The target is a DUF397 domain-containing protein from Nonomuraea.

Target sequence: MNLDDAAWRKATASGDNGQCVEVATNLPGIVAVRDSKDPDGPALVFTDEEWAGFLDGDGPGMNVATDLAGMVSLRKSGNPDGPALTFTDGEWVAFWDGVDKHEFDV

Starting minibinder: PRMLREVDRNGRRIRIRLFRVQVRGVPMYYLMGILDRKGDQELFRRFLPADASEAEIQRAADELLREALAAQ

The two are predicted to dock like this:
């Protein structure tokens, strides 16, 4: 999977924060997610169908882990040895605000 | 994640979403409440055991909504 042409976007609610969830929806048939704090790190790659299911609340696609101190860790479902992305509560909240505003629809 | 509550009242919008999460490897429900006031966002959180019933989930959502609506 070649992500060189990905146009990474962040939620409007993130503002000028350089630490956020970044999403690319411009590549055909996929959605990619990365941690802007780790741009050389891994990206999670979803089909359009997986992404729509995740955003709708009932689909497979992403496992979420959290600690009680407010860190959120994401991993693609069915890939337990795969990469994980880690975000603060604030980054996670800004992302879901963007979802609610339909900023990441495909 | 499933939307449990979405209330818009007097320029304040509260959204409560339900996630299935793991906390230190233990599956749980996480209710994430976001109160939006003129672009300022405040987070409200509640955790439930993974065996919580739908009634327990809905009750927790009502409690969290009341907390968010009372915040100033």
């Amino acid at each position: 999977m070649n992500l060189d042409d990905a146009a990474w976007r962040k939620a409007t609610a993130s503002g000028d924060n350089g630490q956020c969830v970044e999403v690319a929806t411009n590549l055909p048939g996929i959605v990619a997610v990365r941690d802007s704090k780790d741009p050389d790190g891994p990206a999670l790659v979803f089909t359009d169908e997986e992404w729509a299911g995740f955003l709708d609340g009932d689909g497979p696609g992403m496992n979420v882990a959290t600690d009680l101190a407010g860190m959120v860790s994401l991993r693609k479902s069915g890939n337990p040895d795969g990469p994980a992305l880690t975000f603060t509560d604030g980054e996670w909240v800004a992302f879901w605000d963007g979802v609610d505003k339909h900023e990441f629809d495909v | 994640p499933r939307m449990l509550r979405e209330v818009d009242r007097n320029g304040r919008r509260i959204r409560i979403r339900l996630f299935r999460v793991q906390v230190r490897g233990v599956p749980m429900y996480y209710l994430m409440g976001i109160l939006d006031r003129k672009g300022d966002q405040e987070l409200f959180r509640r955790f439930l055991p993974a065996d919580a019933s739908e009634a327990e989930i809905q009750r927790a959502a009502d409690e969290l909504l009341r907390e968010a609506l009372a915040a100033q």

All structures and effects on binding described here were predicted by a model, and none was measured.

## Mutant 1: R17W and V23N

The starting design served as the first template. In its second strand, Arg17 lay against the target's Trp96 and formed a salt bridge with Asp100, while Val23 grazed target Thr66. With R17W and V23N, the model judged binding less likely.

Trp17 touched both of arginine's partners, and Asn23 reached target Leu68. A neutral ring cannot form a salt bridge, however, and that loss may have outweighed the added packing.

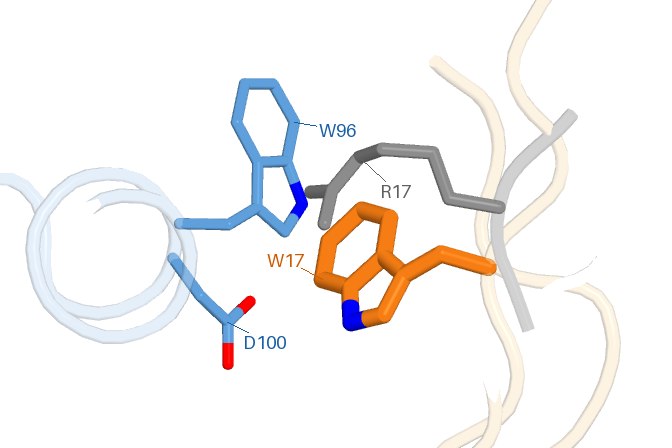
R17W beside target Trp96 and Asp100, with the old side chain in gray, the new one in orange and target residues in blue. Throughout, dashed lines are the polar contacts of just the one model drawn; the description keeps to bonds found in a majority of the models.

## Mutant 2: R17W and F47L

Here R17W was paired with a replacement of the binder's Phe47, which rested on target Thr66 and Leu68 from the fourth strand. This mutant was also less likely to bind, by the model.

The salt bridge disappeared again, the smaller Leu47 kept only Leu68, and binder Met32 shifted from Trp96 to Val93. The repeated setback suggested that position 17 needed its charge, although R17W was never tried alone.

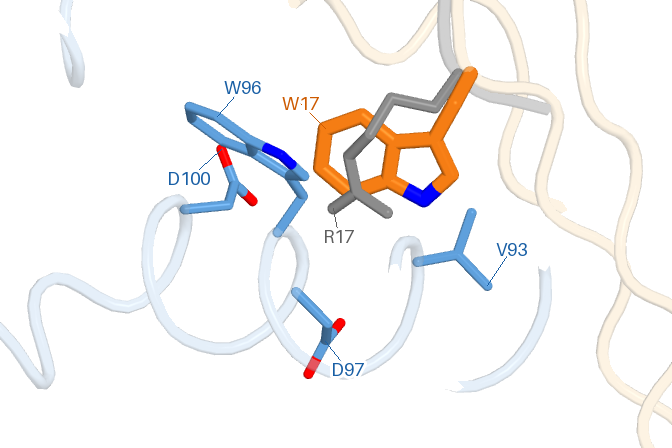
R17W with target Val93, Trp96, Asp97 and Asp100, the old binder overlaid on the new pose.

## Mutant 3: F19W, R24M and R45T

The binder's Phe19 packed against Trp92 and Trp96 on a target helix, Arg24 brushed Thr66 from a loop, and Arg45 paired with Asp89. Replacing all three made predicted binding far less likely.

The model could not place this mutant with confidence, so there were no new contacts to interpret. Crowding by the larger Trp19 and loss of the Arg45 salt bridge were both possible causes.

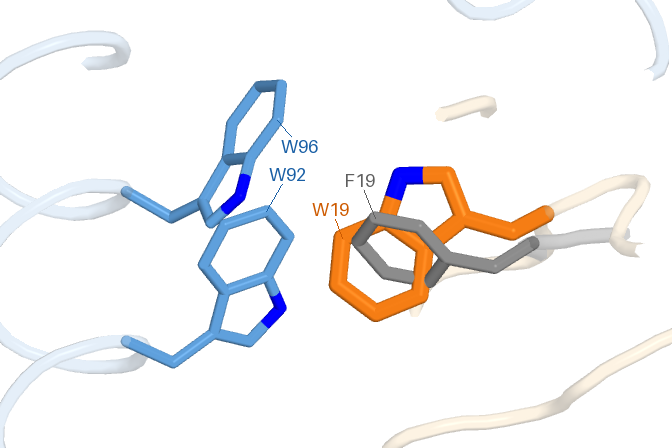
F19W with target Trp92 and Trp96.

## Mutant 4: P1G, Q22E and R24E

At the binder's N-terminus, Pro1 leaned on target Trp96. Gln22 made backbone hydrogen bonds to Val64 and Thr66 in a target strand, and Arg24 skimmed Thr66. The model rated the mutant more likely to bind, and it became the template.

Gly1 hydrogen-bonded to the backbone of target Phe54, Leu55 and Gly57, perhaps because glycine can adopt conformations that proline's ring forbids. Glu22 kept the strand pairing and added contact with Ala65, while Glu24 remained peripheral. Binder Arg17 also reached the backbone of Leu55, and Met32 met Trp92. No single replacement could be credited.

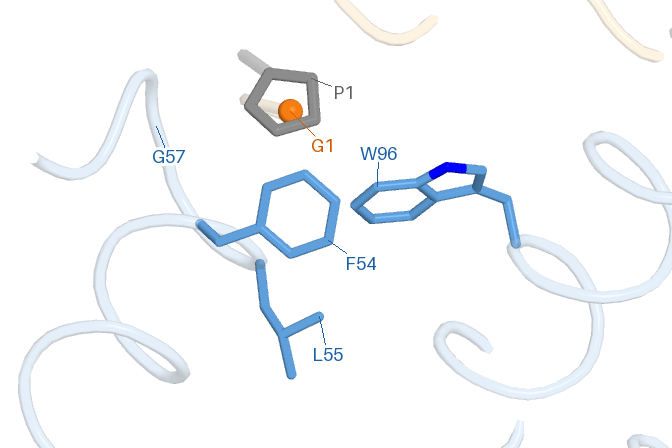
P1G among target Phe54, Leu55, Gly57 and Trp96.

## Mutant 5: G1E and I34L

These replacements altered the binder's Gly1, with its new backbone bonds, and Ile34, which sat on target Val93 from the third strand. By the model, the chance of binding fell sharply.

Glu1 packed against Phe54 and Trp96 but kept its backbone bonding only to Gly57, and binder Arg17 let go of Leu55. Leu34 still touched Val93. A side chain at position 1 probably hindered the close approach of the backbones, though leucine's different shape may have contributed.

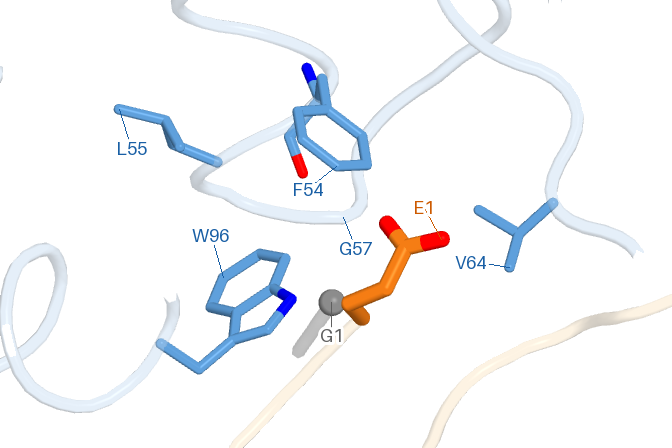
G1E with target Phe54, Leu55, Gly57, Val64 and Trp96.

## Mutant 6: R17E and E22R

Two binder charges were reversed: Arg17, which engaged target Leu55, Trp96 and Asp100, and Glu22, which ran alongside Val64, Ala65 and Thr66. The result was less likely to bind, according to the model.

Glu17 lost arginine's interactions and put a negative charge near Asp100, a plausible source of repulsion. Arg22 preserved the strand pairing but left Ala65, and binder Gly1 lost its bonds to Phe54 and Gly57.

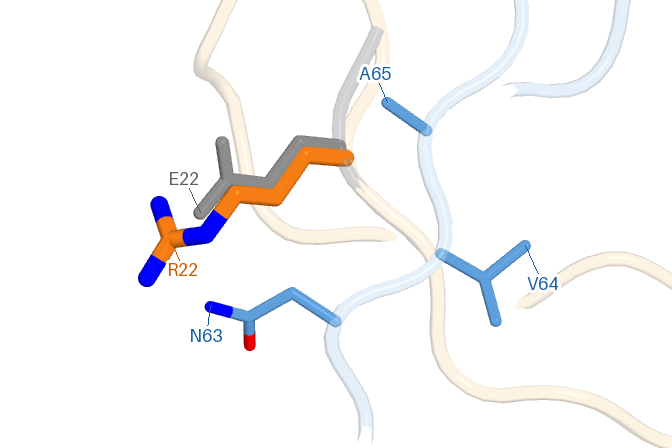
E22R beside target Asn63, Val64 and Ala65.

## Mutant 7: R2M, F19M and E22Q

In the template, Arg2 lightly touched target Asp56 and Gly57, Phe19 contacted Trp92 and Trp96, and Glu22 paired with the target strand. The model found this mutant about as likely to bind as the template, which was retained.

Met2 stayed marginal, and Gln22 reproduced glutamate's contacts, as suited a position that bonded through its backbone. Met19 held Trp96 but not Trp92, while binder Gln41 gained contact with Val93. Small gains and losses may have cancelled.

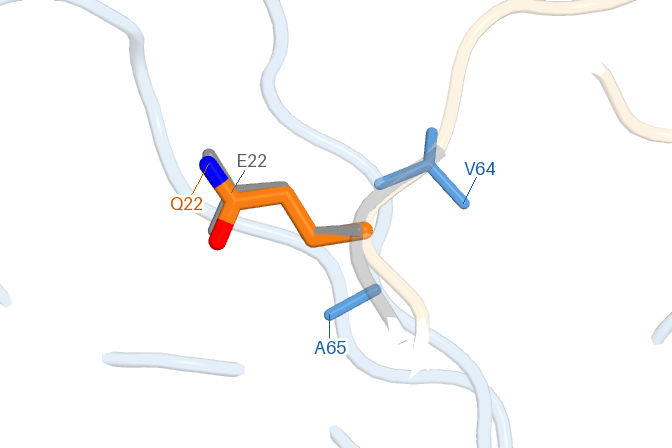
E22Q next to target Val64 and Ala65.

## Mutant 8: R15H and M32F

The binder's Arg15 formed salt bridges with target Asp97 and Asp100. On the neighboring strand, Met32 lay against Trp92 and Trp96. Binding became more likely in the model, and both replacements were carried into the template.

His15 gave up the salt bridges but hydrogen-bonded to Asp100 and packed against it. Phe32 spanned Trp92, Val93 and Trp96. Binder Ile34 gained contact with Trp96 and Asp97, and Asp36 paired with target Lys101. A broad aromatic ring plausibly fitted this hydrophobic helix face better than methionine, though its effect was not separated from that of His15.

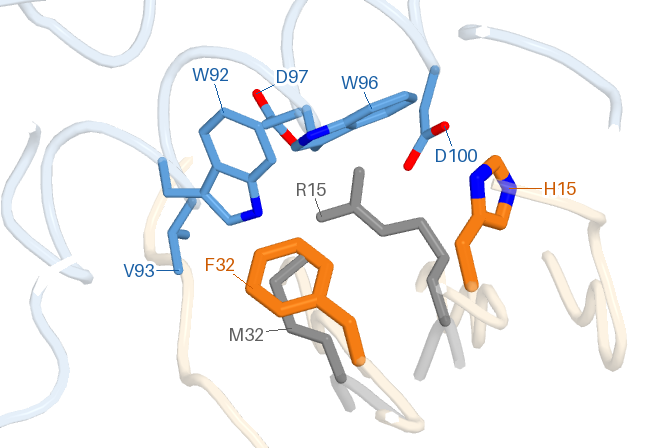
M32F and R15H with target Trp92, Val93, Trp96, Asp97 and Asp100.

## Mutant 9: G33S and D40E

Neither Gly33, in the binder's third strand, nor Asp40, in its fourth, had a lasting contact with the target. The mutant was much less likely to bind, by the model.

The new residues also stayed off the target. Binder Ile34 and Gln41 lost their hold on Asp97, although Arg45 formed a salt bridge with Asp89. These shifts hardly explained so large a drop. Adding a side chain between Phe32 and Ile34 may have disturbed the binder's own sheet.

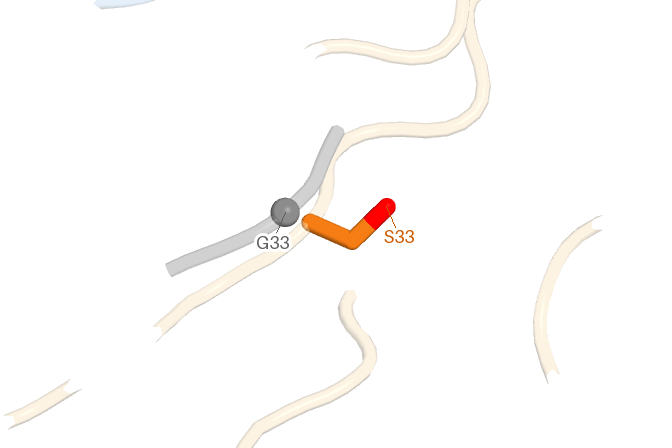
G33S, with no target residue close enough to be drawn.

## Mutant 10: H15R and D36R

The template's His15 hydrogen-bonded to target Asp100, and its Asp36 lay between an attractive Lys101 and a like-charged Asp97. With arginine at both positions, the predicted likelihood of binding declined.

Arg15 packed on Asp100 without recovering its original salt bridges. Arg36 paired with Asp97 but now faced the positive Lys101, in effect trading one repulsion for another. Binder Ile34 and Gln41 also lost interactions with Asp97, so the new salt bridge apparently came at the expense of its neighbors.

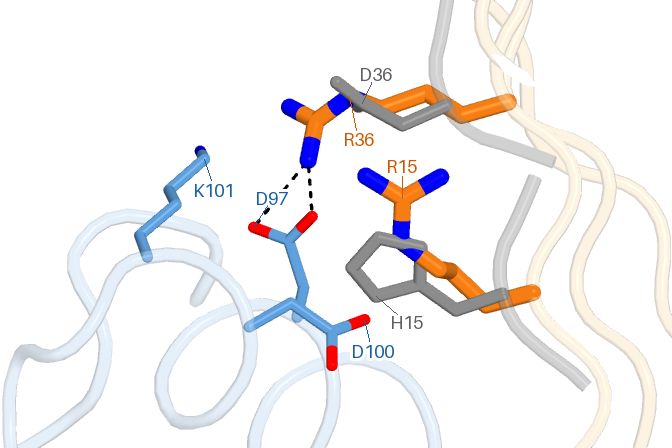
D36R and H15R near target Asp97, Asp100 and Lys101.

## Mutant 11: D36E, D40E and Q41L

Binder Asp36 paired with target Lys101, Asp40 made no steady contact, and Gln41 lay on Val93 and Asp97, hydrogen-bonding to the latter. This combination was more likely to bind, by the model, and became the template.

Glu36 kept both the salt bridge and the proximity to Asp97, and Glu40 stayed clear of the target. Leu41 retained the packing without the hydrogen bond. A nonpolar side chain may have suited Val93 better, but the contacts did not single out a cause. Since D40E was tolerated here, G33S became the likelier source of the drop in mutant 9.

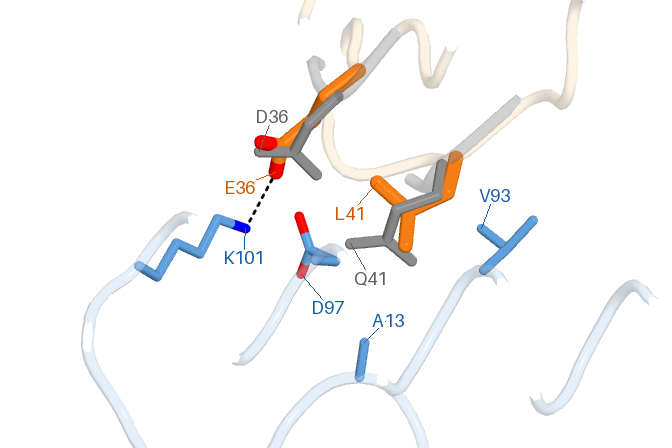
Q41L and D36E with target Ala13, Val93, Asp97 and Lys101.

## Mutant 12: Y30N and L43M

The binder's Tyr30 had no stable target contact, whereas Leu43, in the fourth strand, rested on Asp89 and Val93. The model considered the mutant less likely to bind.

Met43 touched the same residues, and Asn30 touched none. Binder Phe19 lost Trp92, despite gains elsewhere that included a salt bridge from Arg13 to target Asp100. Removing the tyrosine may have loosened the sheet, or flexible methionine may have fitted less snugly.

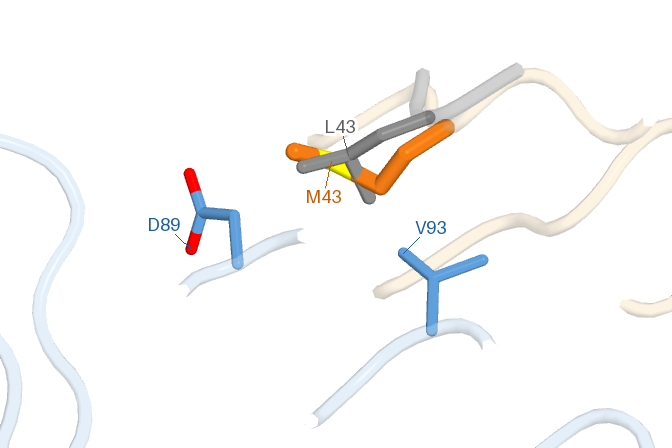
L43M against target Asp89 and Val93.

## Mutant 13: R13V, F19L and M28R

In the template, Arg13 sat near the like charge of target Lys101, Phe19 packed against Trp92 and Trp96, and Met28 was off the interface. Together, the replacements made binding less likely in the model.

Val13 removed the repulsion, Arg28 made no steady contact, and Leu19 added target Phe54 to the tryptophans. However, binder Phe32 lost Trp92, and His15 lost its hydrogen bond to Asp100. A longer list of partners at position 19 evidently did not mean a better overall fit.

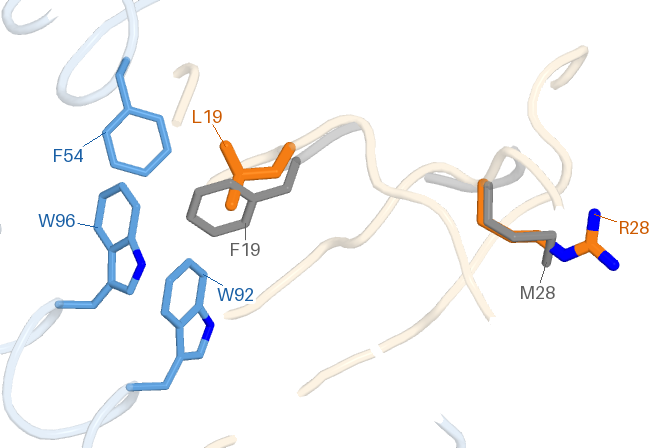
F19L and M28R, with target Phe54, Trp92 and Trp96.

## Mutant 14: R20Y, E24R and L43I

Binder Arg20 only grazed target Val64, and Glu24 brushed Thr66 and Leu68, while Leu43 packed on Asp89 and Val93. By the model, this mutant was less likely to bind than the template.

Tyr20 and Arg24 remained at the fringe. Ile43 kept Val93 but no longer reached Asp89, perhaps because isoleucine branches closer to the backbone. The charge reversal at position 24 could also have mattered.

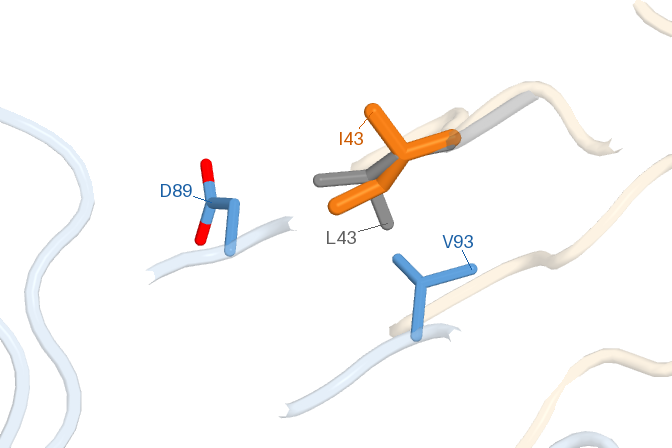
L43I with target Asp89 and Val93.

## Mutant 15: F19L, M28R and L31V

F19L and M28R returned, this time with L31V. Of the original binder residues, only Phe19 steadily touched the target, at Trp92 and Trp96. Predicted binding was again less likely.

Leu19 reached Phe54 as before, and Arg28 and Val31 stayed off the target. Once more, binder Phe32 lost Trp92 and His15 lost its bond to Asp100. The recurring pattern implicated the shared pair, but could not distinguish F19L from M28R.

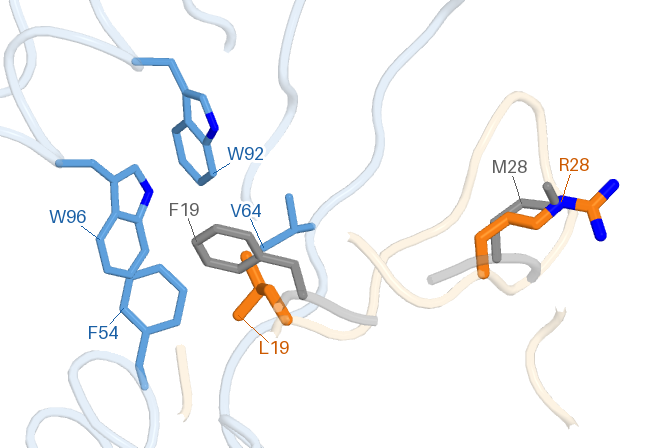
F19L and M28R, with target Phe54, Val64, Trp92 and Trp96.

## Mutant 16: H15W, R20V and L41N

The binder's His15 bonded to target Asp100, Arg20 skimmed Val64, and Leu41 covered Val93 and Asp97. The model rated this mutant far less likely to bind.

Trp15 left Asp100 for Trp96, while binder Phe32 and Ile34 both lost that tryptophan. Val20 touched target Asp58, and the polar Asn41 scarcely reached Val93. The bulky new ring may have displaced the central packing just as asparagine weakened its edge.

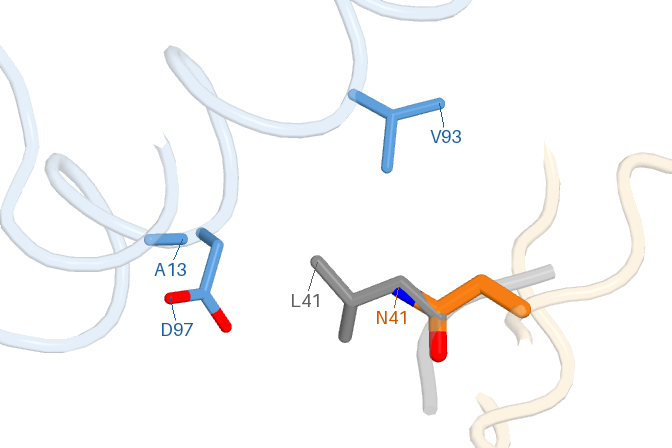
L41N near target Ala13, Val93 and Asp97.

## Mutant 17: L43M and Q58E

Binder Leu43, lying on target Asp89 and Val93, was replaced together with Gln58, a helix residue away from the interface. The mutant was less likely to bind, in the model's estimate.

Met43 kept the same partners and Glu58 gained none, so the contacts offered no explanation. Still, every mutant that replaced Leu43 had fared worse, hinting that leucine's shape mattered.

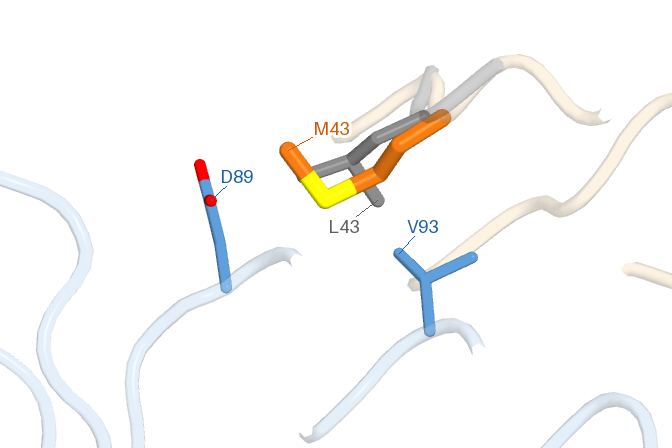
L43M beside target Asp89 and Val93.

## The final design

Mutant 11 was the best design overall, carrying P1G, R15H, Q22E, R24E, M32F, D36E, D40E and Q41L. By the model, it was far more likely to bind than the starting design, and its interface was predicted with confidence.

Final sequence: GRMLREVDRNGRRIHIRLFRVEVEGVPMYYLFGILERKGELELFRRFLPADASEAEIQRAADELLREALAAQ

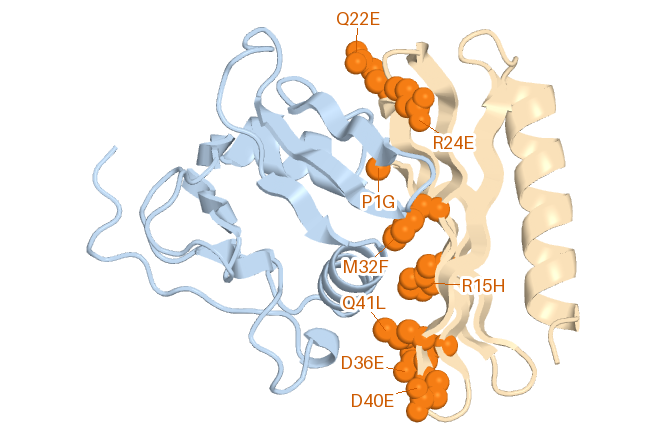
The final complex, with the target in pale blue, the binder in pale orange and side chains that differ from the start as orange spheres.

## What the predictions favored

The predictions favored a binder sheet that covered the target's Trp92, Val93 and Trp96 with hydrophobic side chains: Phe19, Phe32, Ile34, Leu41 and Leu43. Methionine appeared tolerable at position 19. Around this patch, they favored binder Arg17 and His15 facing target Asp100, and an acidic residue at position 36 facing Lys101.

Backbone hydrogen bonds secured the rest of the modelled interface. Binder Gly1 approached target Phe54 and Gly57, and position 22, as glutamate or glutamine, paired with Val64 and Thr66, supported by Val21 and Phe47 packing on the same target strand.

Because replacements always came in groups, the cautions are inferences. The predictions argued against removing the positive charge at binder position 17, placing tryptophan at 15 or 19, putting arginine at 36 or a short polar residue at 41, and replacing Leu43. They also favored keeping glycine at positions 1 and 33, even though Gly33 made no steady contact with the target.